# Fitting an antibody to a LuxR-type helix-turn-helix protein

The target is a LuxR-type helix-turn-helix (HTH) domain-containing protein from a Poribacteria bacterium, and the sequence may cover just one domain. The site considered here spans helices and loops near the N-terminus and in the second half of the chain. The binder is an antibody Fv with VH and VL chains.

Target sequence: MPKRVSAKQLLTACRMSFDGKSNREIANALDFSETTVSNWRKLDIWQEFEAELIDAYKQKVLNLESVTPS

Starting design: VH: DVQLVESGGGLVQPGGSRKLSCAASGFTFSDHGMHWVRQAPEKGLEWVAYIFHSGSLIYYADTVKGRFTISRDNPKNTLFLQMTSLRSEDTAMYYCARHPRLNIPGPRYMDVWGAGTTVTVSS VL: DIQLTQSPASLAVSLGQRVTISCRASESLLLAGNSQLQWYQQKPGQPPKLLIYAATNLQSGVPARFSGSGSGTDFSLNIHPVEEDDIAMYFCQQSLRSPQTFGGGTKLEIK

Computed backbone of the complex, before any changes:
Amino acid sequence: MPKRVSAKQLLTACRMSFDGKSNREIANALDFSETTVSNWRKLDIWQEFEAELIDAYKQKVLNLESVTPS
Amino acid sequence: DVQLVESGGGLVQPGGSRKLSCAASGFTFSDHGMHWVRQAPEKGLEWVAYIFHSGSLIYYADTVKGRFTISRDNPKNTLFLQMTSLRSEDTAMYYCARHPRLNIPGPRYMDVWGAGTTVTVSS
Amino acid sequence: DIQLTQSPASLAVSLGQRVTISCRASESLLLAGNSQLQWYQQKPGQPPKLLIYAATNLQSGVPARFSGSGSGTDFSLNIHPVEEDDIAMYFCQQSLRSPQTFGGGTKLEIK
């Protein structure tokens, strides 16, 4: 039977990728192929979550700069 | 009332440039991703570009990549499409359309459309 | 890219009849239990209007005589009973992954 990915697994994989994990590391951790992980990057849900992670990271950096004297 | 109003269309020579605008009202513009979609005369719909609500994520159709730039000015509730190196096949009605942002990460579709603005590229 | 094939390209029906418009995707649009397929109506001289999202969900303000069905690769838009106001082009659209793509459209006329 074809293995289905859950929304939770996609978000986990996207977080791992954002944190610097390779497609191989993600594939091994979630028991999928590297090709499958590579294809996930085209999904709207992946791209939208990645953008949310980028936005949140940028806001965290800006908050640190506003607290730190120049 | 939720409304999208495109402007900036017109006649342009091949190789020319044109900047389209889309004025949004009646909703919180900065909460929504936005699309440009075009329709050539007597043809179907072609997705052109998408921009995330913050502007941090941008995607283009292969047919326009490198020639068109989508952007937004959230304080002014305005979406833009800068078109350069225009070709005859870019002749179309251009619509701006709103992504519904019902869920934080989610599919990209279009729940509100503007009336469109026509770009005609003639040699 | 995900290709969407609509059929028929055009049709003419009598008022009150049932219309079924088909959309077939080149690959499954199913993600986490929901099929990522929309239907739009475009009346002559007007922009498109969202009718159905996620294959089966009726957009607010759309009459109940419109319905969507299908999952995976095979989808249908059903109109029953057909009214004069339904003269339009109908397009399916996938939102699974970039680039977003539309079906070729189906023209509905009243005979």
């Amino acid at each position: 039977m074809p293995k289905r990915v859950s929304a939770k697994q996609l978000l986990t994989a996207c977080r791992m990728s954002f944190d610097g994990k390779s497609n191989r590391e993600i594939a091994n951790a979630l028991d999928f192929s590297e090709t499958t992980v590579s294809n996930w990057r085209k999904l709207d849900i992946w791209q939208e979550f990645e953008a949310e992670l980028i936005d949140a990271y940028k806001q965290k950096v800006l908050n640190l700069e506003s607290v730190t004297p120049s | 009332d939720v409304q999208l109003v495109e402007s900036g269309g017109g006649l342009v020579q091949p190789g020319g440039s044109r900047k389209l605008s889309c004025a949004a009202s009646g909703f919180t513009f900065s909460d929504h991703g936005m699309h440009w979609v075009r329709q050539a005369p007597e043809k179907g719909l072609e997705w052109v570009a998408y921009i995330f609500h913050s502007g941090s994520l941008i995607y283009y159709a292969d047919t326009v990549k490198g020639r068109f730039t989508i952007s937004r000015d959230n304080p002014k509730n305005t979406l833009f499409l800068q078109m350069t190196s225009l070709r005859s096949e870019d002749t179309a009605m251009y619509y701006c359309a709103r992504h519904p942002r019902l869920n934080i990460p989610g599919p990209r579709y279009m729940d509100v459309w503007g009336a469109g603005t026509t770009v005609t590229v003639s040699s | 890219d995900i290709q969407l094939t609509q059929s028929p390209a055009s049709l003419a029906v009598s008022l009150g009849q049932r219309v079924t418009i088909s959309c077939r995707a080149s690959e499954s649009l199913l993600l986490a239990g929901n099929s990522q397929l929309q239907w739009y109506q475009q009346k002559p001289g007007q922009p498109p209007k969202l009718l159905i999202y996620a294959a089966t969900n009726l957009q607010s303000g759309v009459p109940a005589r419109f319905s969507g069905s299908g999952s995976g690769t095979d989808f249908s838009l059903n109109i029953h009973p057909v009214e004069e106001d339904d003269i339009a082009m109908y397009f399916c659209q996938q939102s699974l992954r970039s680039p977003q793509t539309f079906g070729g459209g189906t023209k509905l006329e009243i005979k």

Residues are numbered sequentially along each chain, without an antibody numbering scheme. However plausible, all structures and binding effects described here are computed, and none is measured.

Each candidate is built on and compared with the reference, the best design so far. The first reference is the starting design, which has no reliable modelled position on the target.

## 1. VL A32T

Problem: VL Ala32, in CDR-L1, has no contacts that can yet be assigned. What does a slightly larger, polar threonine do here?

Solution: Predicted binding is unchanged. Placement on the target remains uncertain, and the substitution is not kept.

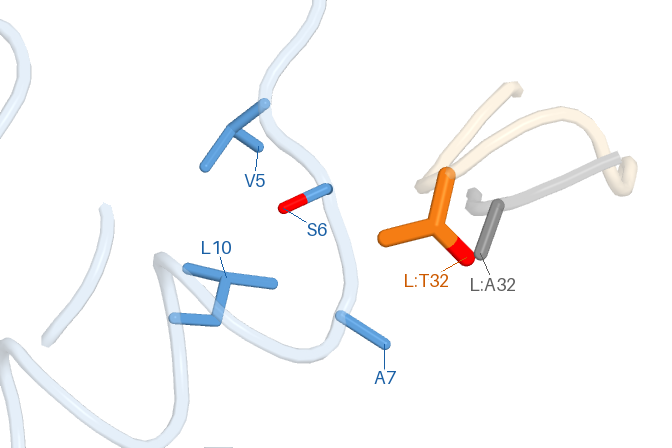
VL A32T near target Val5, Ser6, Ala7 and Leu10, with the old side chain gray, the new one orange and target residues blue. These views use one predicted model apiece and draw its polar contacts as dashes; only those that persist from model to model count as bonds in the text.

## 2. VL R97E

Problem: The partners of VL Arg97, in CDR-L3, are likewise unknown. How does reversing its charge affect the design?

Solution: The candidate ranks lower and is dropped. Added negative charge may suit this acid-rich site poorly, but there is no dependable structure to show it.

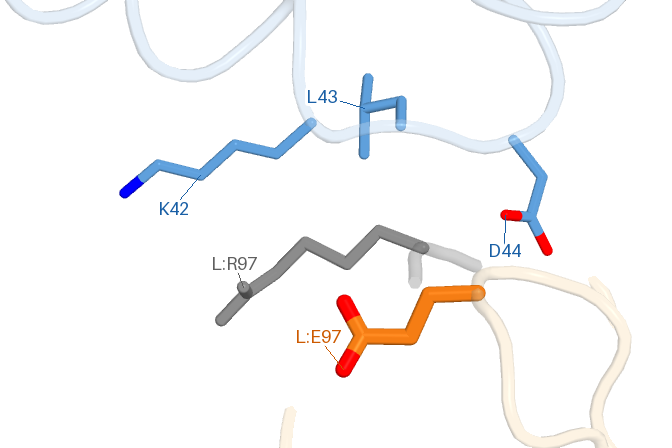
VL R97E with target Lys42, Leu43 and Asp44.

## 3. VH I104V

Problem: VH Ile104, in CDR-H3, has no established contacts. Does shortening it by a methyl group matter?

Solution: The candidate ranks about level with the reference, which stays. This conservative change leaves the binding geometry unresolved.

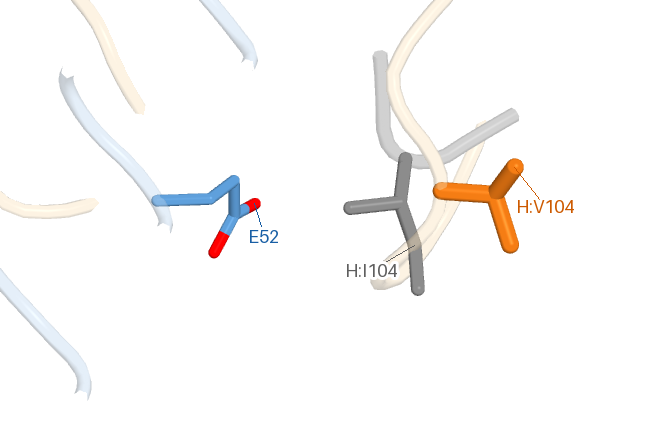
VH I104V with target Glu52.

## 4. VH Y59K

Problem: VH Tyr59, in CDR-H2, also lacks defined partners. What happens when its ring gives way to a flexible, positively charged lysine?

Solution: Predicted binding is greatly improved, and this becomes the reference. The antibody now has a defined position, although VH Lys59 only grazes target Gln47. So light a contact cannot explain the gain. Attraction to the acidic surface or removal of the bulky ring may contribute.

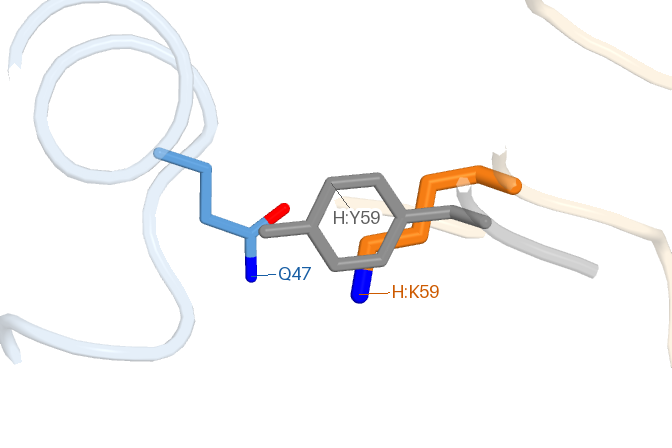
VH Y59K with target Gln47.

## 5. VH F52Y and VL L30N

Problem: VH Phe52, in CDR-H2, rests against target Glu48, Ala51 and Glu52, while VL Leu30, in CDR-L1, brushes target Arg4. How does making both more polar turn out?

Solution: The pair underperforms in silico and is discarded. VH Tyr52 still lies against Glu48 and Ala51 and hydrogen-bonds to Glu52, while VL Asn30 has no lasting contact. The new bond may not repay the lost nonpolar contact, but either substitution could be responsible.

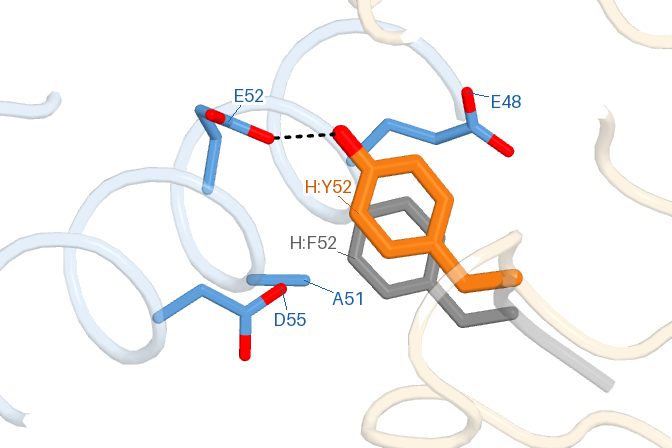
VH F52Y with target Glu48, Ala51, Glu52 and Asp55.

## 6. VH R108L

Problem: VH Arg108, in CDR-H3, lies against target Asp44, forms salt bridges with it and Glu48, and hydrogen-bonds to Gln47. What follows from substituting leucine?

Solution: The change is predicted to be harmless but brings no gain, so the reference stays. VH Leu108 packs against Asp44 and Glu48, and VH Lys59 picks up a salt bridge to Asp44. Together these may offset the lost polar bonds.

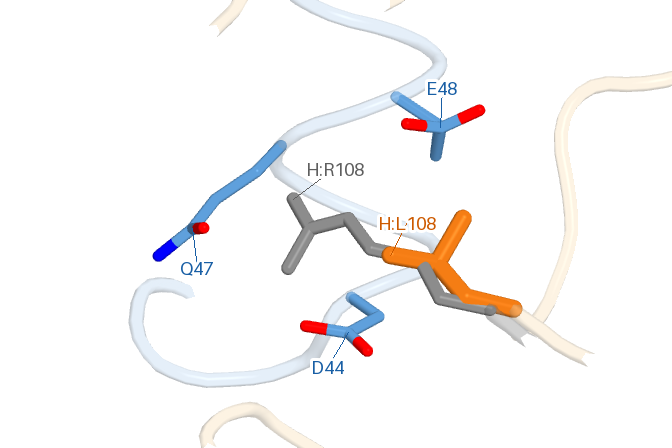
VH R108L with target Asp44, Gln47 and Glu48.

## 7. VH K59Y and VH R101E

Problem: VH Lys59 lightly touches target Gln47, and VH Arg101, in CDR-H3, has no persistent partner. What if the first reverts to tyrosine and the second becomes glutamate?

Solution: The candidate is strongly disfavored by the calculation and is not kept. The antibody can no longer be placed reliably. Undoing the earlier gain could be enough to cause this, so the effect of the glutamate is unknown.

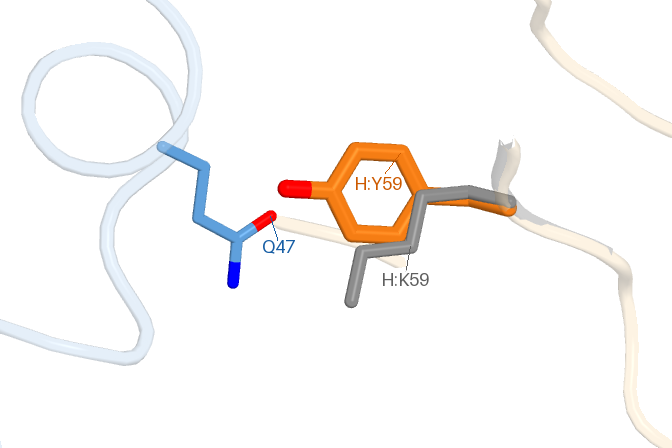
VH K59Y with target Gln47, the variant laid onto the earlier design's pose.

## 8. VH S56I

Problem: VH Ser56, in CDR-H2, hydrogen-bonds to target Asp55. How does isoleucine, whose side chain cannot make that bond, compare?

Solution: It outperforms serine in silico and enters the reference. VH Ile56 settles against target Ala51, Ile54 and Asp55. Covering this partly nonpolar stretch of helix appears to be worth more than the hydrogen bond.

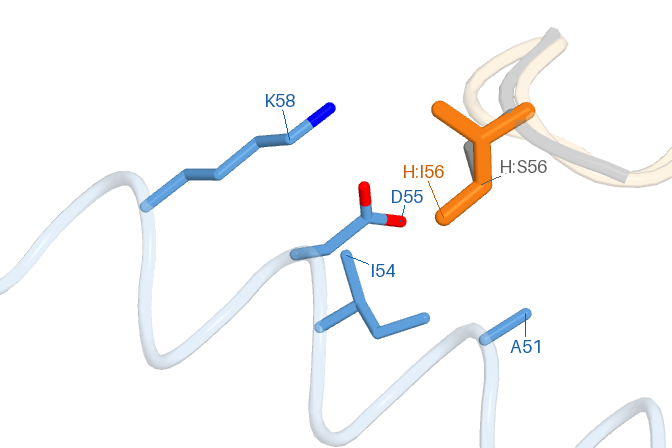
VH S56I with target Ala51, Ile54, Asp55 and Lys58.

## 9. VH H53K and VH S54K

Problem: In CDR-H2, VH His53 hydrogen-bonds to target Glu52 and VH Ser54 to target Asp55. What do lysines do opposite these acids?

Solution: Predicted binding is sharply reduced, and both are dropped. VH Lys53 forms a salt bridge with Glu52, but VH Lys54 merely leans on Asp55. VH Arg108 gains a hydrogen bond to target Gln47 as VH Lys59 loses its own, and VH Phe52 comes off target Glu48. The long side chains may disturb the loop's fit despite their complementary charge, though their effects cannot be separated.

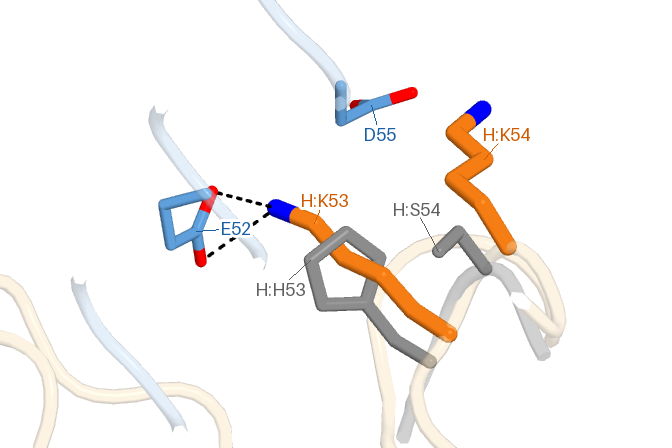
VH H53K and VH S54K with target Glu52 and Asp55.

## 10. VH S54A

Problem: VH Ser54 hydrogen-bonds to target Asp55. What does removing just its hydroxyl do?

Solution: The candidate ranks lower, so serine stays. VH Ala54 touches Asp55 without bonding to it. New packing appears, VH His53 on target Glu52 and VH Pro105 on target Leu11 and Ile45, but apparently does not compensate. The hydroxyl seems to matter.

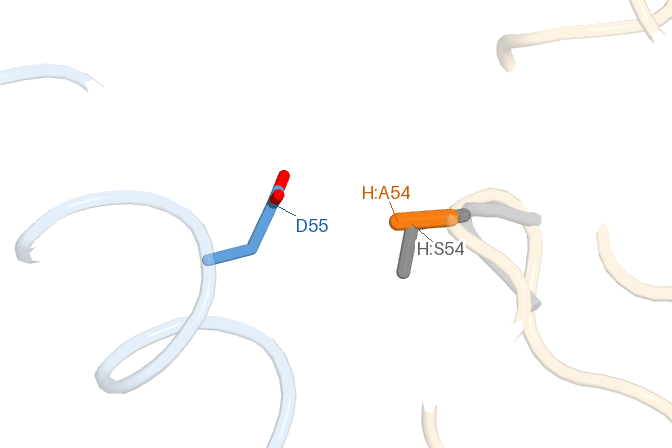
VH S54A with target Asp55.

## 11. VH F52N

Problem: The ring of VH Phe52 covers target Glu48, Ala51 and Glu52. How does a small, polar asparagine fare there?

Solution: It is predicted to be very harmful and is rejected. VH Asn52 only skims Glu48 and Ala51, and VH Ser54 loses its bond to target Asp55. The ring probably both covers the helix and positions the surrounding loop.

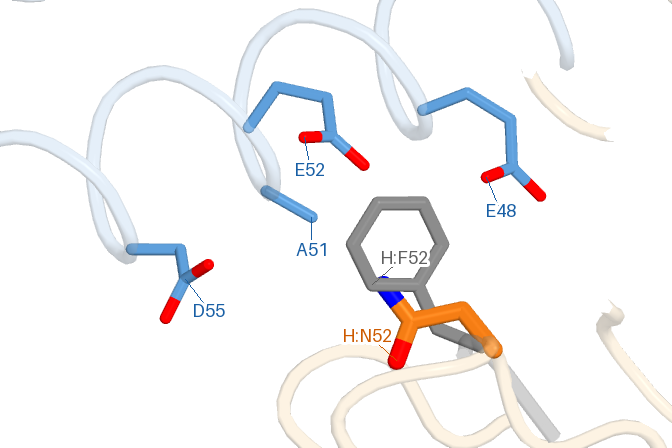
VH F52N with target Glu48, Ala51, Glu52 and Asp55.

## 12. VH F52Q

Problem: Glutamine reaches further than asparagine. What happens when it replaces VH Phe52 against target Glu48, Ala51 and Glu52?

Solution: This candidate ranks far lower, and phenylalanine remains. VH Gln52 touches Ala51 and hydrogen-bonds to Glu52, which VH His53 now packs against. However, contact with Glu48 is gone, as is the bond from VH Ser54 to target Asp55. Polar bonding seems a poor substitute for a broad, flat ring.

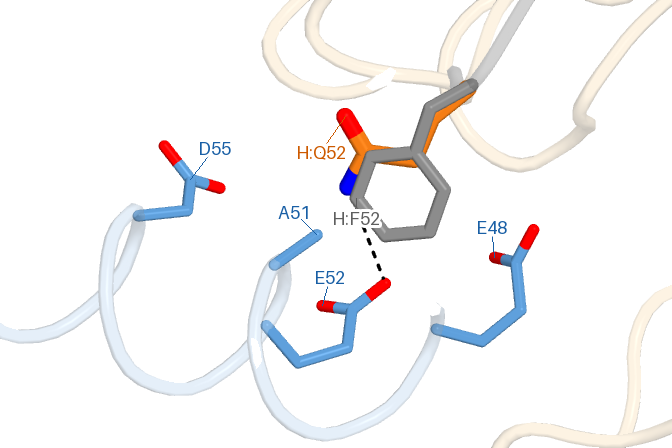
VH F52Q with target Glu48, Ala51, Glu52 and Asp55.

## 13. VH S54N and VH K59H

Problem: VH Ser54 bonds to target Asp55. In the current reference, VH Lys59 forms a salt bridge with target Asp44 and a hydrogen bond with Gln47. How do asparagine and histidine serve in their places?

Solution: The pair underperforms badly in silico and is set aside. No reliable complex emerges. Histidine is shorter than lysine and mostly uncharged, while asparagine is bulkier than serine, so either could upset the fit.

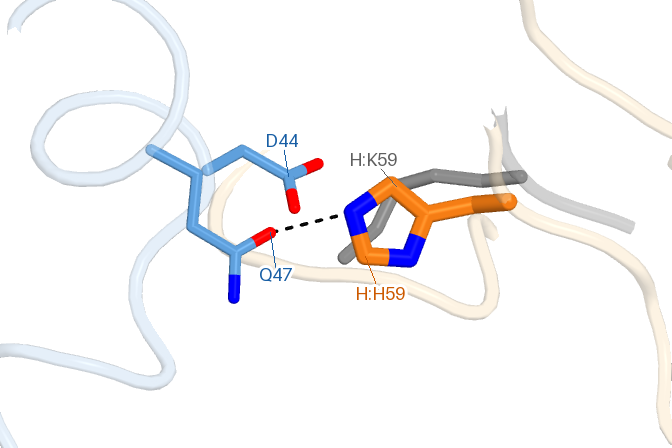
VH K59H with target Asp44 and Gln47.

## 14. VH P100R and VH I104T

Problem: In CDR-H3, VH Pro100 has no sustained target contact, while VH Ile104 packs against target Leu11, Ile45 and Phe49. What results from arginine and threonine here?

Solution: The pair is favored by the calculation and carried forward. VH Arg100 makes no lasting contact either, and VH Thr104 keeps only Phe49. Nearby, VH Arg101 gains salt bridges to target Glu48 and Glu52, and VH Pro105 reaches Leu11. The loop may have settled into a better arrangement, but neither substitution can be credited alone.

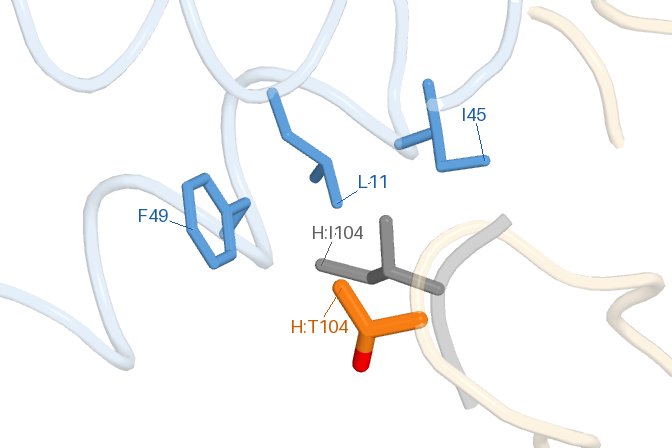
VH I104T with target Leu11, Ile45 and Phe49.

## 15. VL S98D

Problem: VL Ser98, in CDR-L3, hydrogen-bonds to target Asp44 through both backbone and side chain. What does aspartate do here?

Solution: Predicted binding is greatly reduced, and serine is retained. VL Asp98 sits close to Asp44, where the like charges probably repel. The losses extend to VH: its Ile56 leaves target Asp55, and its Arg101 loses the salt bridges to target Glu48 and Glu52.

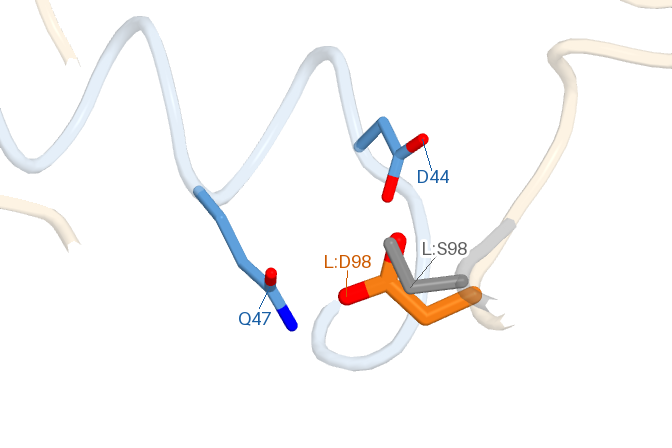
VL S98D with target Asp44 and Gln47.

## 16. VH F52I

Problem: VH Phe52 still lies across target Glu48, Ala51 and Glu52. How does isoleucine, nonpolar but branched, compare?

Solution: It is heavily disfavored by the calculation and is dropped. VH Ile52 reaches only Glu48. VH Pro105 gains contact with target Phe49, but VH Ser54 loses its hydrogen bond and VH Arg101 its salt bridges. Hydrophobicity alone appears insufficient without the ring's shape.

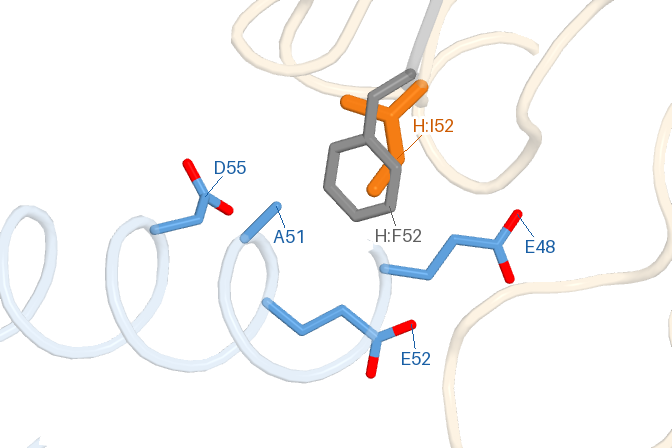
VH F52I with target Glu48, Ala51, Glu52 and Asp55.

## 17. VL L96K

Problem: VL Leu96, in CDR-L3, packs against target Leu43, and its backbone hydrogen-bonds to that of target Asp44. What is the effect of lysine?

Solution: The candidate ranks much lower, and the reference stands. VL Lys96 still touches Leu43, but the backbone bond is lost, along with the VH Arg101 salt bridges and the VH Thr104 contact with target Phe49. A charge beside nonpolar Leu43 probably unsettles the fit.

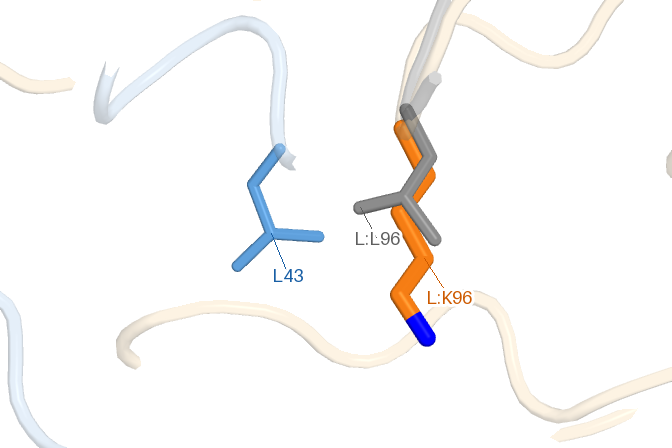
VL L96K with target Leu43.

## The resulting design

The best design carries VH S56I, Y59K, P100R and I104T, with VL unchanged. It ranks far above the start and has a confidently predicted interface.

Final sequence: VH: DVQLVESGGGLVQPGGSRKLSCAASGFTFSDHGMHWVRQAPEKGLEWVAYIFHSGILIKYADTVKGRFTISRDNPKNTLFLQMTSLRSEDTAMYYCARHRRLNTPGPRYMDVWGAGTTVTVSS VL: DIQLTQSPASLAVSLGQRVTISCRASESLLLAGNSQLQWYQQKPGQPPKLLIYAATNLQSGVPARFSGSGSGTDFSLNIHPVEEDDIAMYFCQQSLRSPQTFGGGTKLEIK

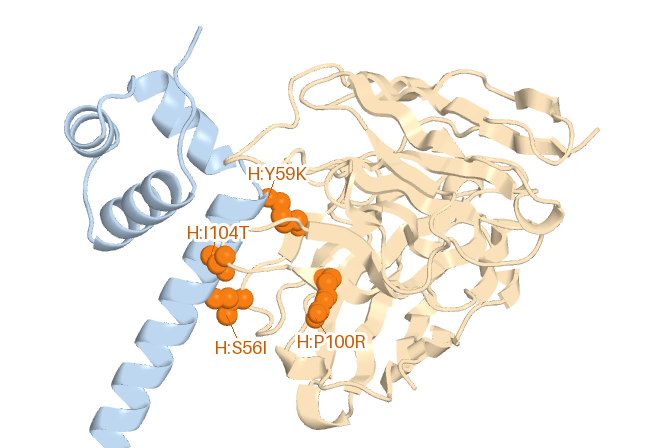
The whole final complex, with the target pale blue, the binder pale orange and side chains that differ from the start as orange spheres.

## What this target wants from a binder

The predictions favor positive charges and hydrogen-bond donors placed precisely against the target's acids. Target Asp44 is held by VH Lys59, VL Ser98, VL Gln100 and the VL Leu96 backbone. Target Glu48 meets VH His99, Arg101 and Arg108, although leucine is tolerated at VH 108. VH Arg101 also reaches target Glu52, and target Asp55 is best served by the small hydroxyl of VH Ser54.

Between these charges, the predictions favor close nonpolar packing: phenylalanine at VH 52 and isoleucine at VH 56 around target Ala51, and leucine at VL 96 against target Leu43. VH Leu57, VH Pro105 and VL Leu31 add further packing, though none is varied here. In CDR-H3, VH Arg100 and Thr104 are favored as a pair.

The calculations argue against acids at VL 97 or 98, non-aromatic residues at VH 52, and a return to tyrosine at VH 59. Positive charge is no general remedy either, since lysine is disfavored at VL 96 and at VH 53 and 54 together.